# Shaping a minibinder against a phage P1-related protein

A tryptophan on one of the target's helices offers its broad indole ring to the binder. Around it, this phage P1-related protein from Eubacteriales presents a mix of hydrophobic patches and charged side chains. The 63-residue starting minibinder meets them with three helices and an aspartate-rich tail.

Target sequence: MPESPSWLPEIIKLEDYGGDWGRFIESIYQCFRTDFVDNTAFFQSLRVAIQREPMLNGKEETFWHIVTCEDENKCRYPDLRRCERIRWPKAILDNFSDKHIKIWETVRGRDKRTTIWFEPLDYVVILSNKRNYYLLITAYCVTNKSKRAKLKKEYERSLKG

Starting binder: NEAAFYASLMKRAQKLAKRFNMTPSQAQELLDHFFMIHDAFERLREAGLDDLWADDDDDDDDD

Backbone model:
Amino acid sequence: MPESPSWLPEIIKLEDYGGDWGRFIESIYQCFRTDFVDNTAFFQSLRVAIQREPMLNGKEETFWHIVTCEDENKCRYPDLRRCERIRWPKAILDNFSDKHIKIWETVRGRDKRTTIWFEPLDYVVILSNKRNYYLLITAYCVTNKSKRAKLKKEYERSLKG
Amino acid sequence: NEAAFYASLMKRAQKLAKRFNMTPSQAQELLDHFFMIHDAFERLREAGLDDLWADDDDDDDDD
């Protein structure tokens, strides 16, 4: 198994909540609030904001974007692995100089984005580049070889300029 | 197709409930949360706001 760097928090395990999904989700949300709502996060000396609206069950859009995923039928559901890693986006943003982190920019429509890939554990953070700050869009685990190959091609393309 | 969505959510919730040896009460609470999240996103889709959620990964199912 790949070793975690000292700066990366341990995952938050559902089994530590005795199968109580509600307590688990609220604990996950409190971590998100600490990292991005009640305190200001930074990336490369610029603040990182989150998308508040639309709010769902009293929680921000960015929170739900990070902890849920969508299947091919557009059924949106909570993803346990994303929930468990809720503290990883902040840790990765704080430690972007780590030699195993790959960072590049792309354009998506009218939107300029920064992709931050912690390659050893295949975790990705997506930011939208605003004029004088970043907006946290989402973060996710790289779950299959096809996605990993797309991501690697995108990174390699960015190196050419 | 509402029936397909709820069937998929039940399958996913049952898998977690089995993996973590949840009691019937815990498994029901988990399923209720899955349904609540789905119903909320359906309201966003009906309002034309689902574009906000369509921008991440393509391949979230495993064989």

All structures, and all verdicts on whether a change helps, harms or maintains binding, are computed rather than measured. Each candidate is compared with the parent, the best design so far. Changed positions always belong to the binder.

## R to A at position 19, E to N at 29, L to T at 44

This candidate ranks lower than the parent. In helix 1, alanine gives up a faint touch on target L80. In helix 2, asparagine removes a negative charge near target D20, but threonine only grazes target P54, where leucine packs. Binder L16 gains target W21 while binder M22 loses target G19. Any electrostatic relief seems outweighed.

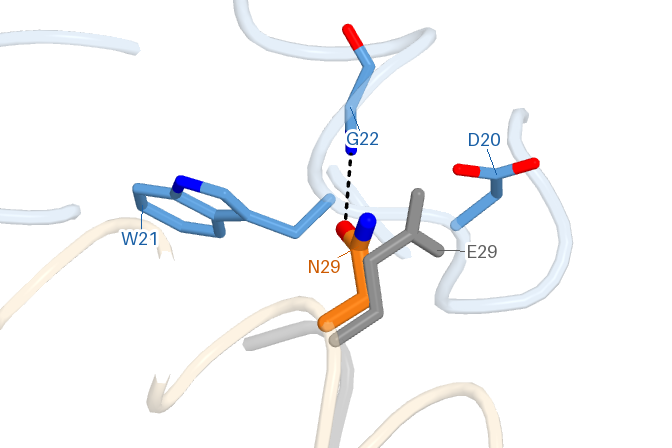
E to N at position 29 near target D20, W21 and G22, with the old side chain gray, the new one orange and target residues blue. Here and below, any dashes link polar atoms that lie close in one sampled model; some don't hold up in repeat predictions, and the text doesn't count them.

## L to D at position 44, L to I at 52, D to E at 55

The ranking falls far lower, and no reliable pose emerges. Aspartate puts a charge where leucine meets target P54, a plausible cost. The others are conservative swaps, at a marginal helix 3 contact and a tail salt bridge to target R113.

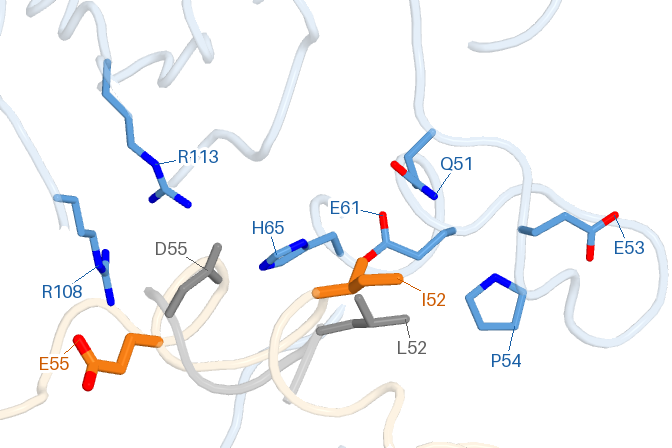
L to I at position 52 and D to E at 55, overlaid on the parent's pose near target P54, E61, H65 and R113.

## S to R at position 8, R to I at 19

The pair ranks far lower, leaving the binder's placement uncertain. In the parent, these helix 1 residues only brush target D71 and L80. Such light contacts do not explain the drop.

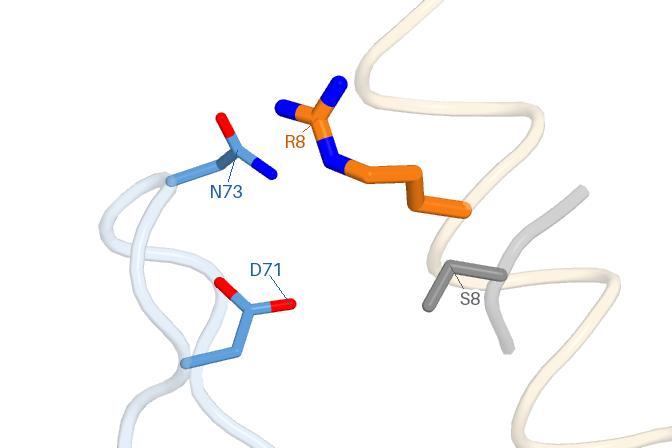
S to R at position 8 beside target D71 and N73.

## R to W at position 12, D to W at 56

With two new tryptophans, the design ranks far lower and lacks a dependable pose. In the parent, R12 of helix 1 forms a salt bridge with target D71 and both hydrogen-bonds to and lies against target Y77. Tail residue D56 pairs with target R76 and R82. Neutral rings cannot replace either set of charge pairs.

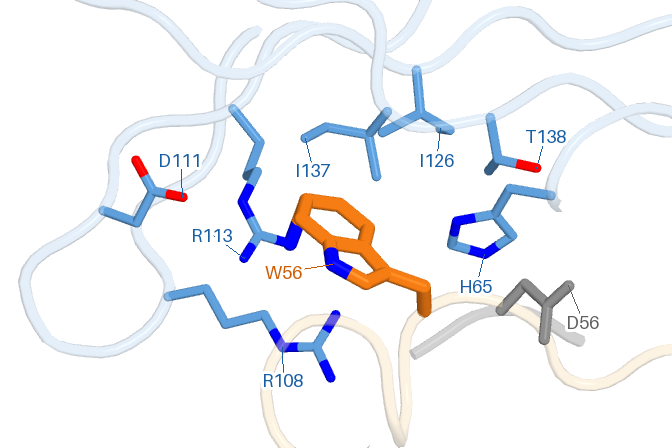
D to W at position 56 near target R108, R113, I126 and T138.

## L to H at position 16, L to F at 30

This candidate also ranks far lower, with no trustworthy pose. The parent's L16 skims target W21 and L80, while L30 of helix 2 rests on W21. Rigid rings may fit around that tryptophan less well than leucines.

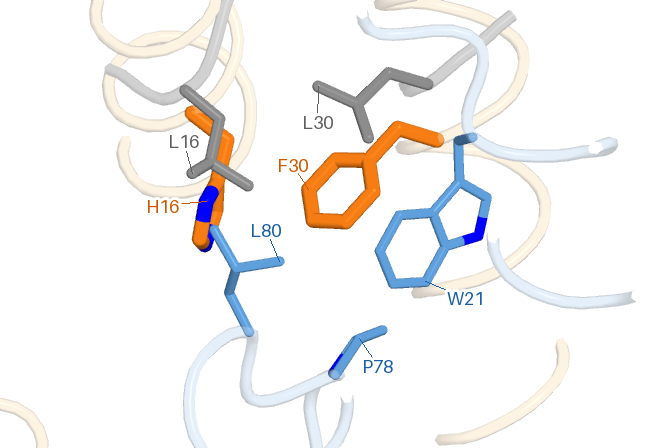
L to F at position 30 and L to H at 16 near target W21, P78 and L80.

## W to F at position 53, D to G at 55

The ranking stays about level, so the parent is kept. The smaller helix 3 ring holds on to target E61 and H65 but loses R76. Glycine drops the salt bridge to target R113. Neither the full indole nor that charge pair appears essential.

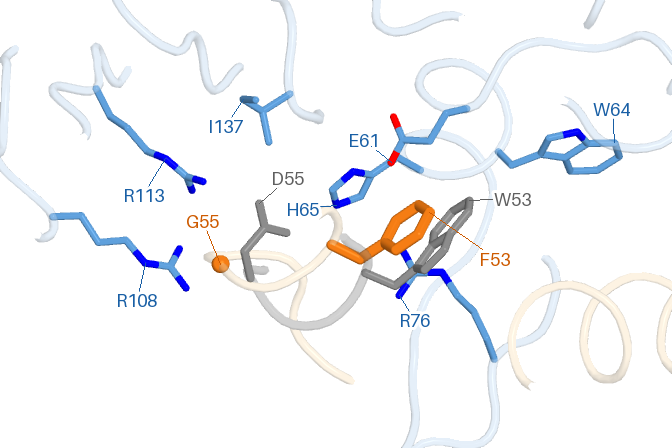
W to F at position 53 and D to G at 55 near target E61, H65, R76 and R113.

## L to T at position 9, R to F at 12, R to A at 19

Together these rank far lower, and the pose is unresolved. Helix 1 gives up the leucine covering target C75, the arginine holding target D71 and Y77, and the arginine skimming target L80. Losing binder R12 is a likely cause, though not an isolated one.

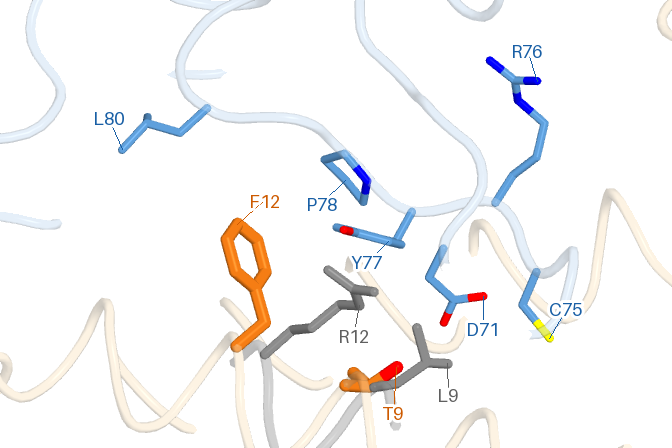
R to F at position 12 and L to T at 9 near target D71, C75 and Y77.

## F to W at position 20, L to Y at 52, D to K at 60

The result ranks lower, without a convincing pose. The parent's F20 in helix 1 sits against target L14, E15 and L80, where tryptophan may be too bulky. The larger ring at 52 and charge reversal at 60 replace only glancing contacts.

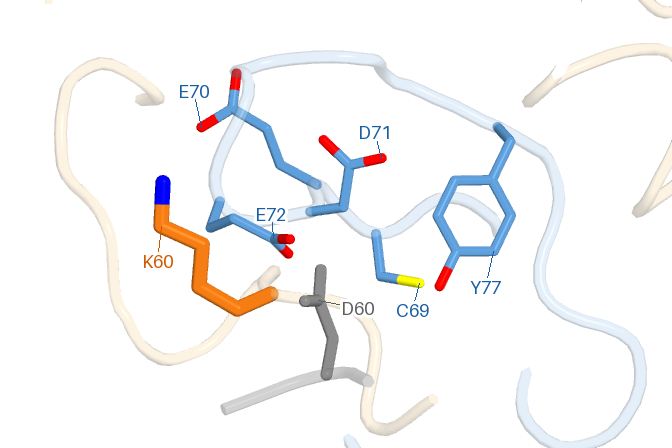
D to K at position 60, overlaid on the parent's pose near target C69, E70 and D71.

## L to I at position 52, A to S at 54, D to N at 59

This candidate ranks about even and is not adopted. Isoleucine settles against target E61, serine loses a faint contact with target R108, and asparagine skims target E70 and K147. These peripheral positions seem tolerant.

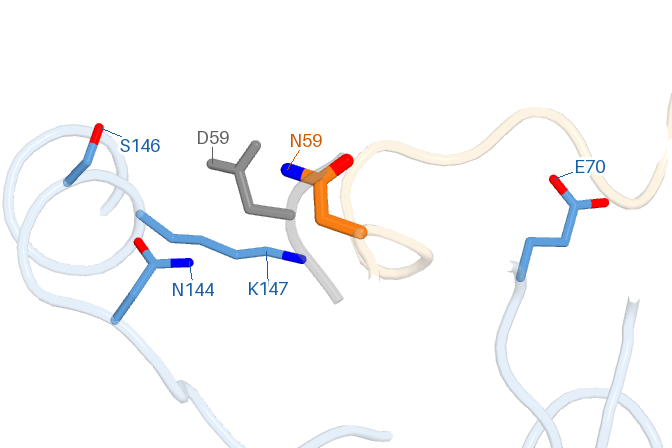
D to N at position 59 near target E70 and K147.

## F to Y at position 20, M to R at 22, D to N at 60

The trio ranks far lower and yields no clear pose. Tyrosine adds a hydroxyl to the ring facing target L14 and L80, and arginine puts a charge in the loop resting on target G19. Either could disturb packing, while position 60 has little contact to lose.

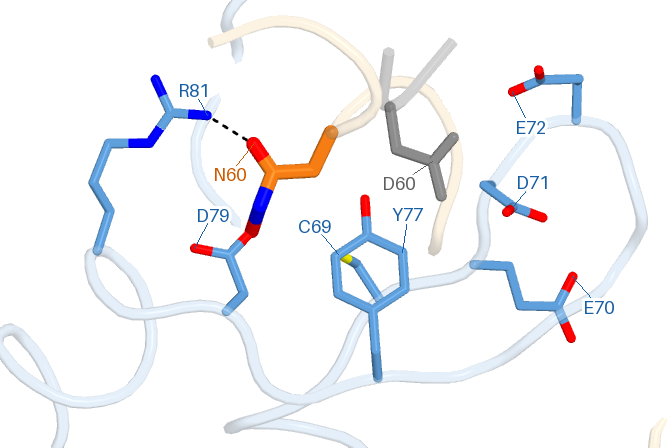
D to N at position 60 near target C69, E70 and D71.

## W to F at position 53, D to Y at 56

This candidate ranks higher and becomes the parent. F53 keeps the contacts with target E61, H65 and R76. Y56 trades salt bridges to target R76 and R82 for a hydrogen bond to R113 and packing on I126 and T138. Tyrosine's ring and hydroxyl suit this partly hydrophobic strand surface. Since the earlier candidate with F53 only tied, Y56 probably contributes, though it is never tested alone.

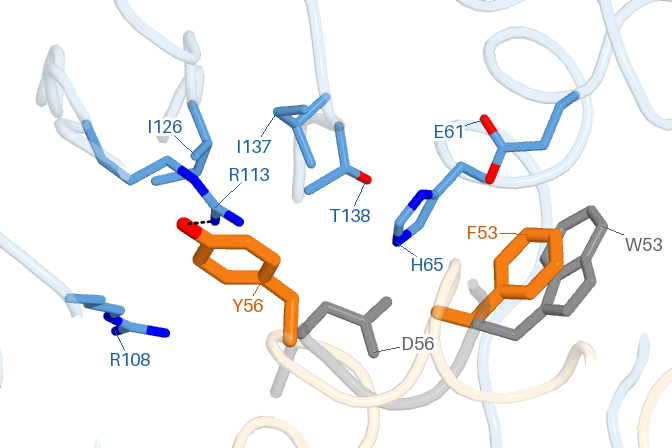
D to Y at position 56 and W to F at 53 near target E61, H65, R113, I126 and T138.

## F to I at position 20, E to Q at 29

Against the new parent, these rank lower. Isoleucine keeps target L14 but loses E15 and L80. Glutamine removes the like charge near target D20, yet makes only faint contacts. Reduced coverage at position 20 may outweigh that relief.

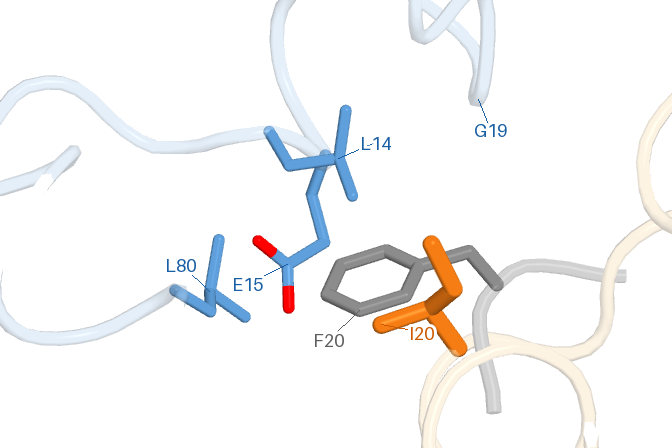
F to I at position 20 near target L14, E15 and L80.

## L to Y at position 30, E to Q at 42

The design ranks far lower. Y30 still lies on target W21, and Q42 in helix 2 grazes target K74 as before. Elsewhere, binder R12 loses its salt bridge to target D71, and binder L16 comes off target L80. The larger ring may displace helix 1.

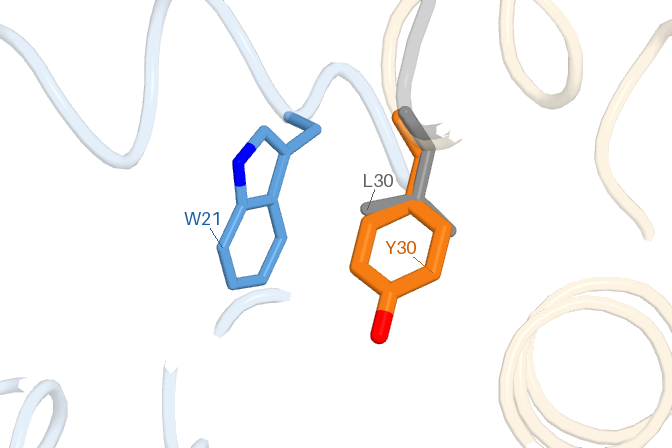
L to Y at position 30 against target W21.

## F to Q at position 5, I to V at 37, L to I at 52

The combination ranks higher, and all three changes carry forward. In helix 1, glutamine keeps the packing on target N73 and C75, and its amide adds a hydrogen bond to the N73 backbone. In helix 2, the smaller valine retains target W64 and P78, while binder F41 gains contact with W64. Position 52 leaves target P54, and binder L16 loses target L80. The hydrogen bond and altered packing are both possible explanations.

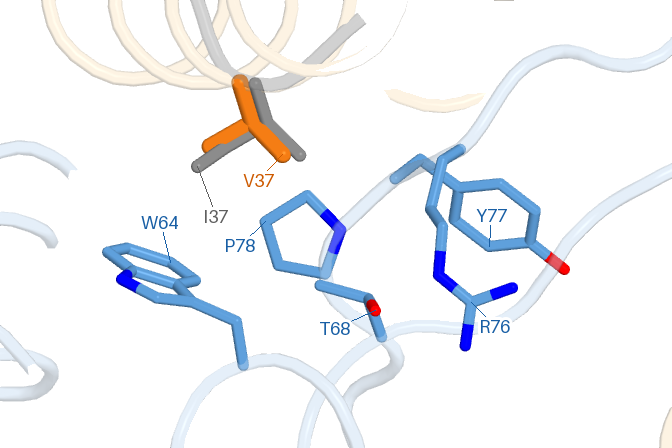
I to V at position 37 near target W64 and P78.

## F to H at position 20, L to N at 44

This pair ranks higher and gives the next parent. Histidine keeps target L14 and L80 but releases E15, and asparagine only brushes target P54, where leucine packs. The pose shifts, however: binder L9 gains target Y77, binder L16 gains target W21, and binder H38 hydrogen-bonds to the backbone of target R76. The benefit probably comes from this reseating.

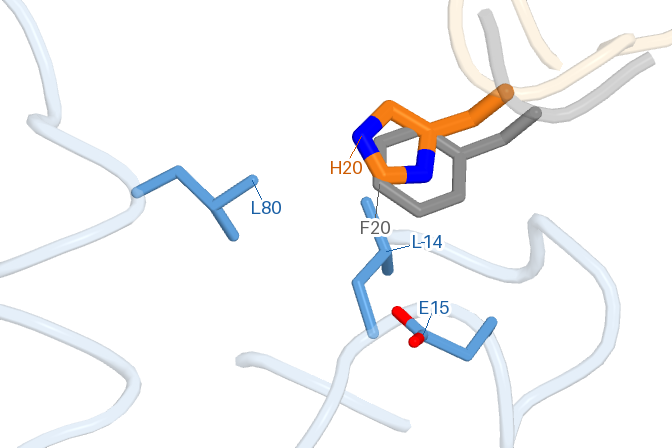
F to H at position 20 near target L14, E15 and L80.

## H to F at position 33, D to S at 61

The ranking is essentially unchanged, and the parent stays. In helix 2, phenylalanine keeps target W21, I25 and W64 and adds P78, but forfeits histidine's hydrogen bond to W21. Tail residue S61 makes only faint contacts. Binder Y56 gains target I137, while binder S8 and L9 lose target D71 and Y77, respectively. Gains and losses appear to cancel.

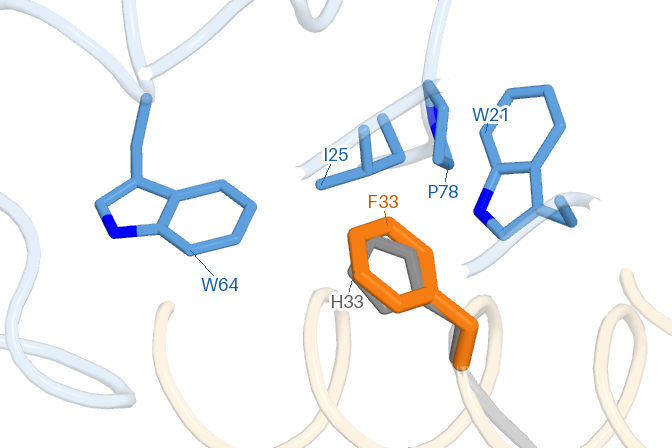
H to F at position 33 near target W21, I25, W64 and P78.

## What this target wants

The best design carries Q5, H20, V37, N44, I52, F53 and Y56. It ranks far higher than the start, with a confidently predicted interface.

Final binder: NEAAQYASLMKRAQKLAKRHNMTPSQAQELLDHFFMVHDAFERNREAGLDDIFADYDDDDDDD

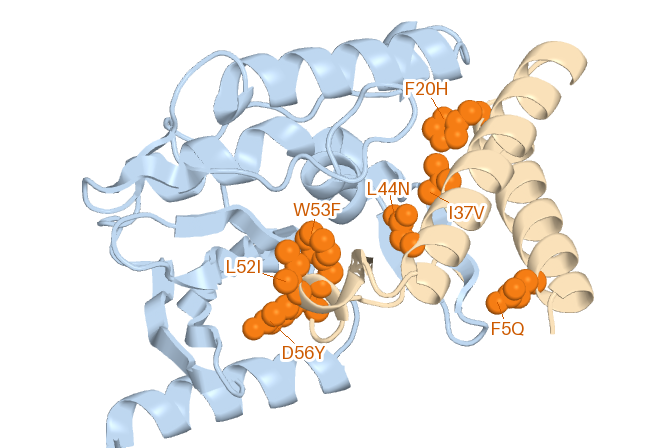
The final complex, with the target pale blue, the binder pale orange and side chains that differ from the start as orange spheres.

Changes always come in groups, so each preference is an inference. Along helix 1, the predictions favor arginine at 12 for target D71 and Y77, an amide at 5 for the target N73 backbone, and a compact ring at 20 for target L14 and L80.

At the center, they favor binder L16, L30 and a histidine or phenylalanine at 33 around target W21, with binder V37 and F41 on target W64. Farther along, they favor binder F53 against target E61 and H65, and binder Y56 on target I126 and T138, its hydroxyl within reach of an arginine. Binder R45, D55 and D57 add modelled salt bridges to target E70, R108 and R76.

The predictions argue against aromatics at 12 or 30, and against tryptophan, tyrosine or isoleucine at 20. Neither candidate that neutralizes binder E29 ranks higher, so removing a nearby like charge is no guarantee of better predicted binding.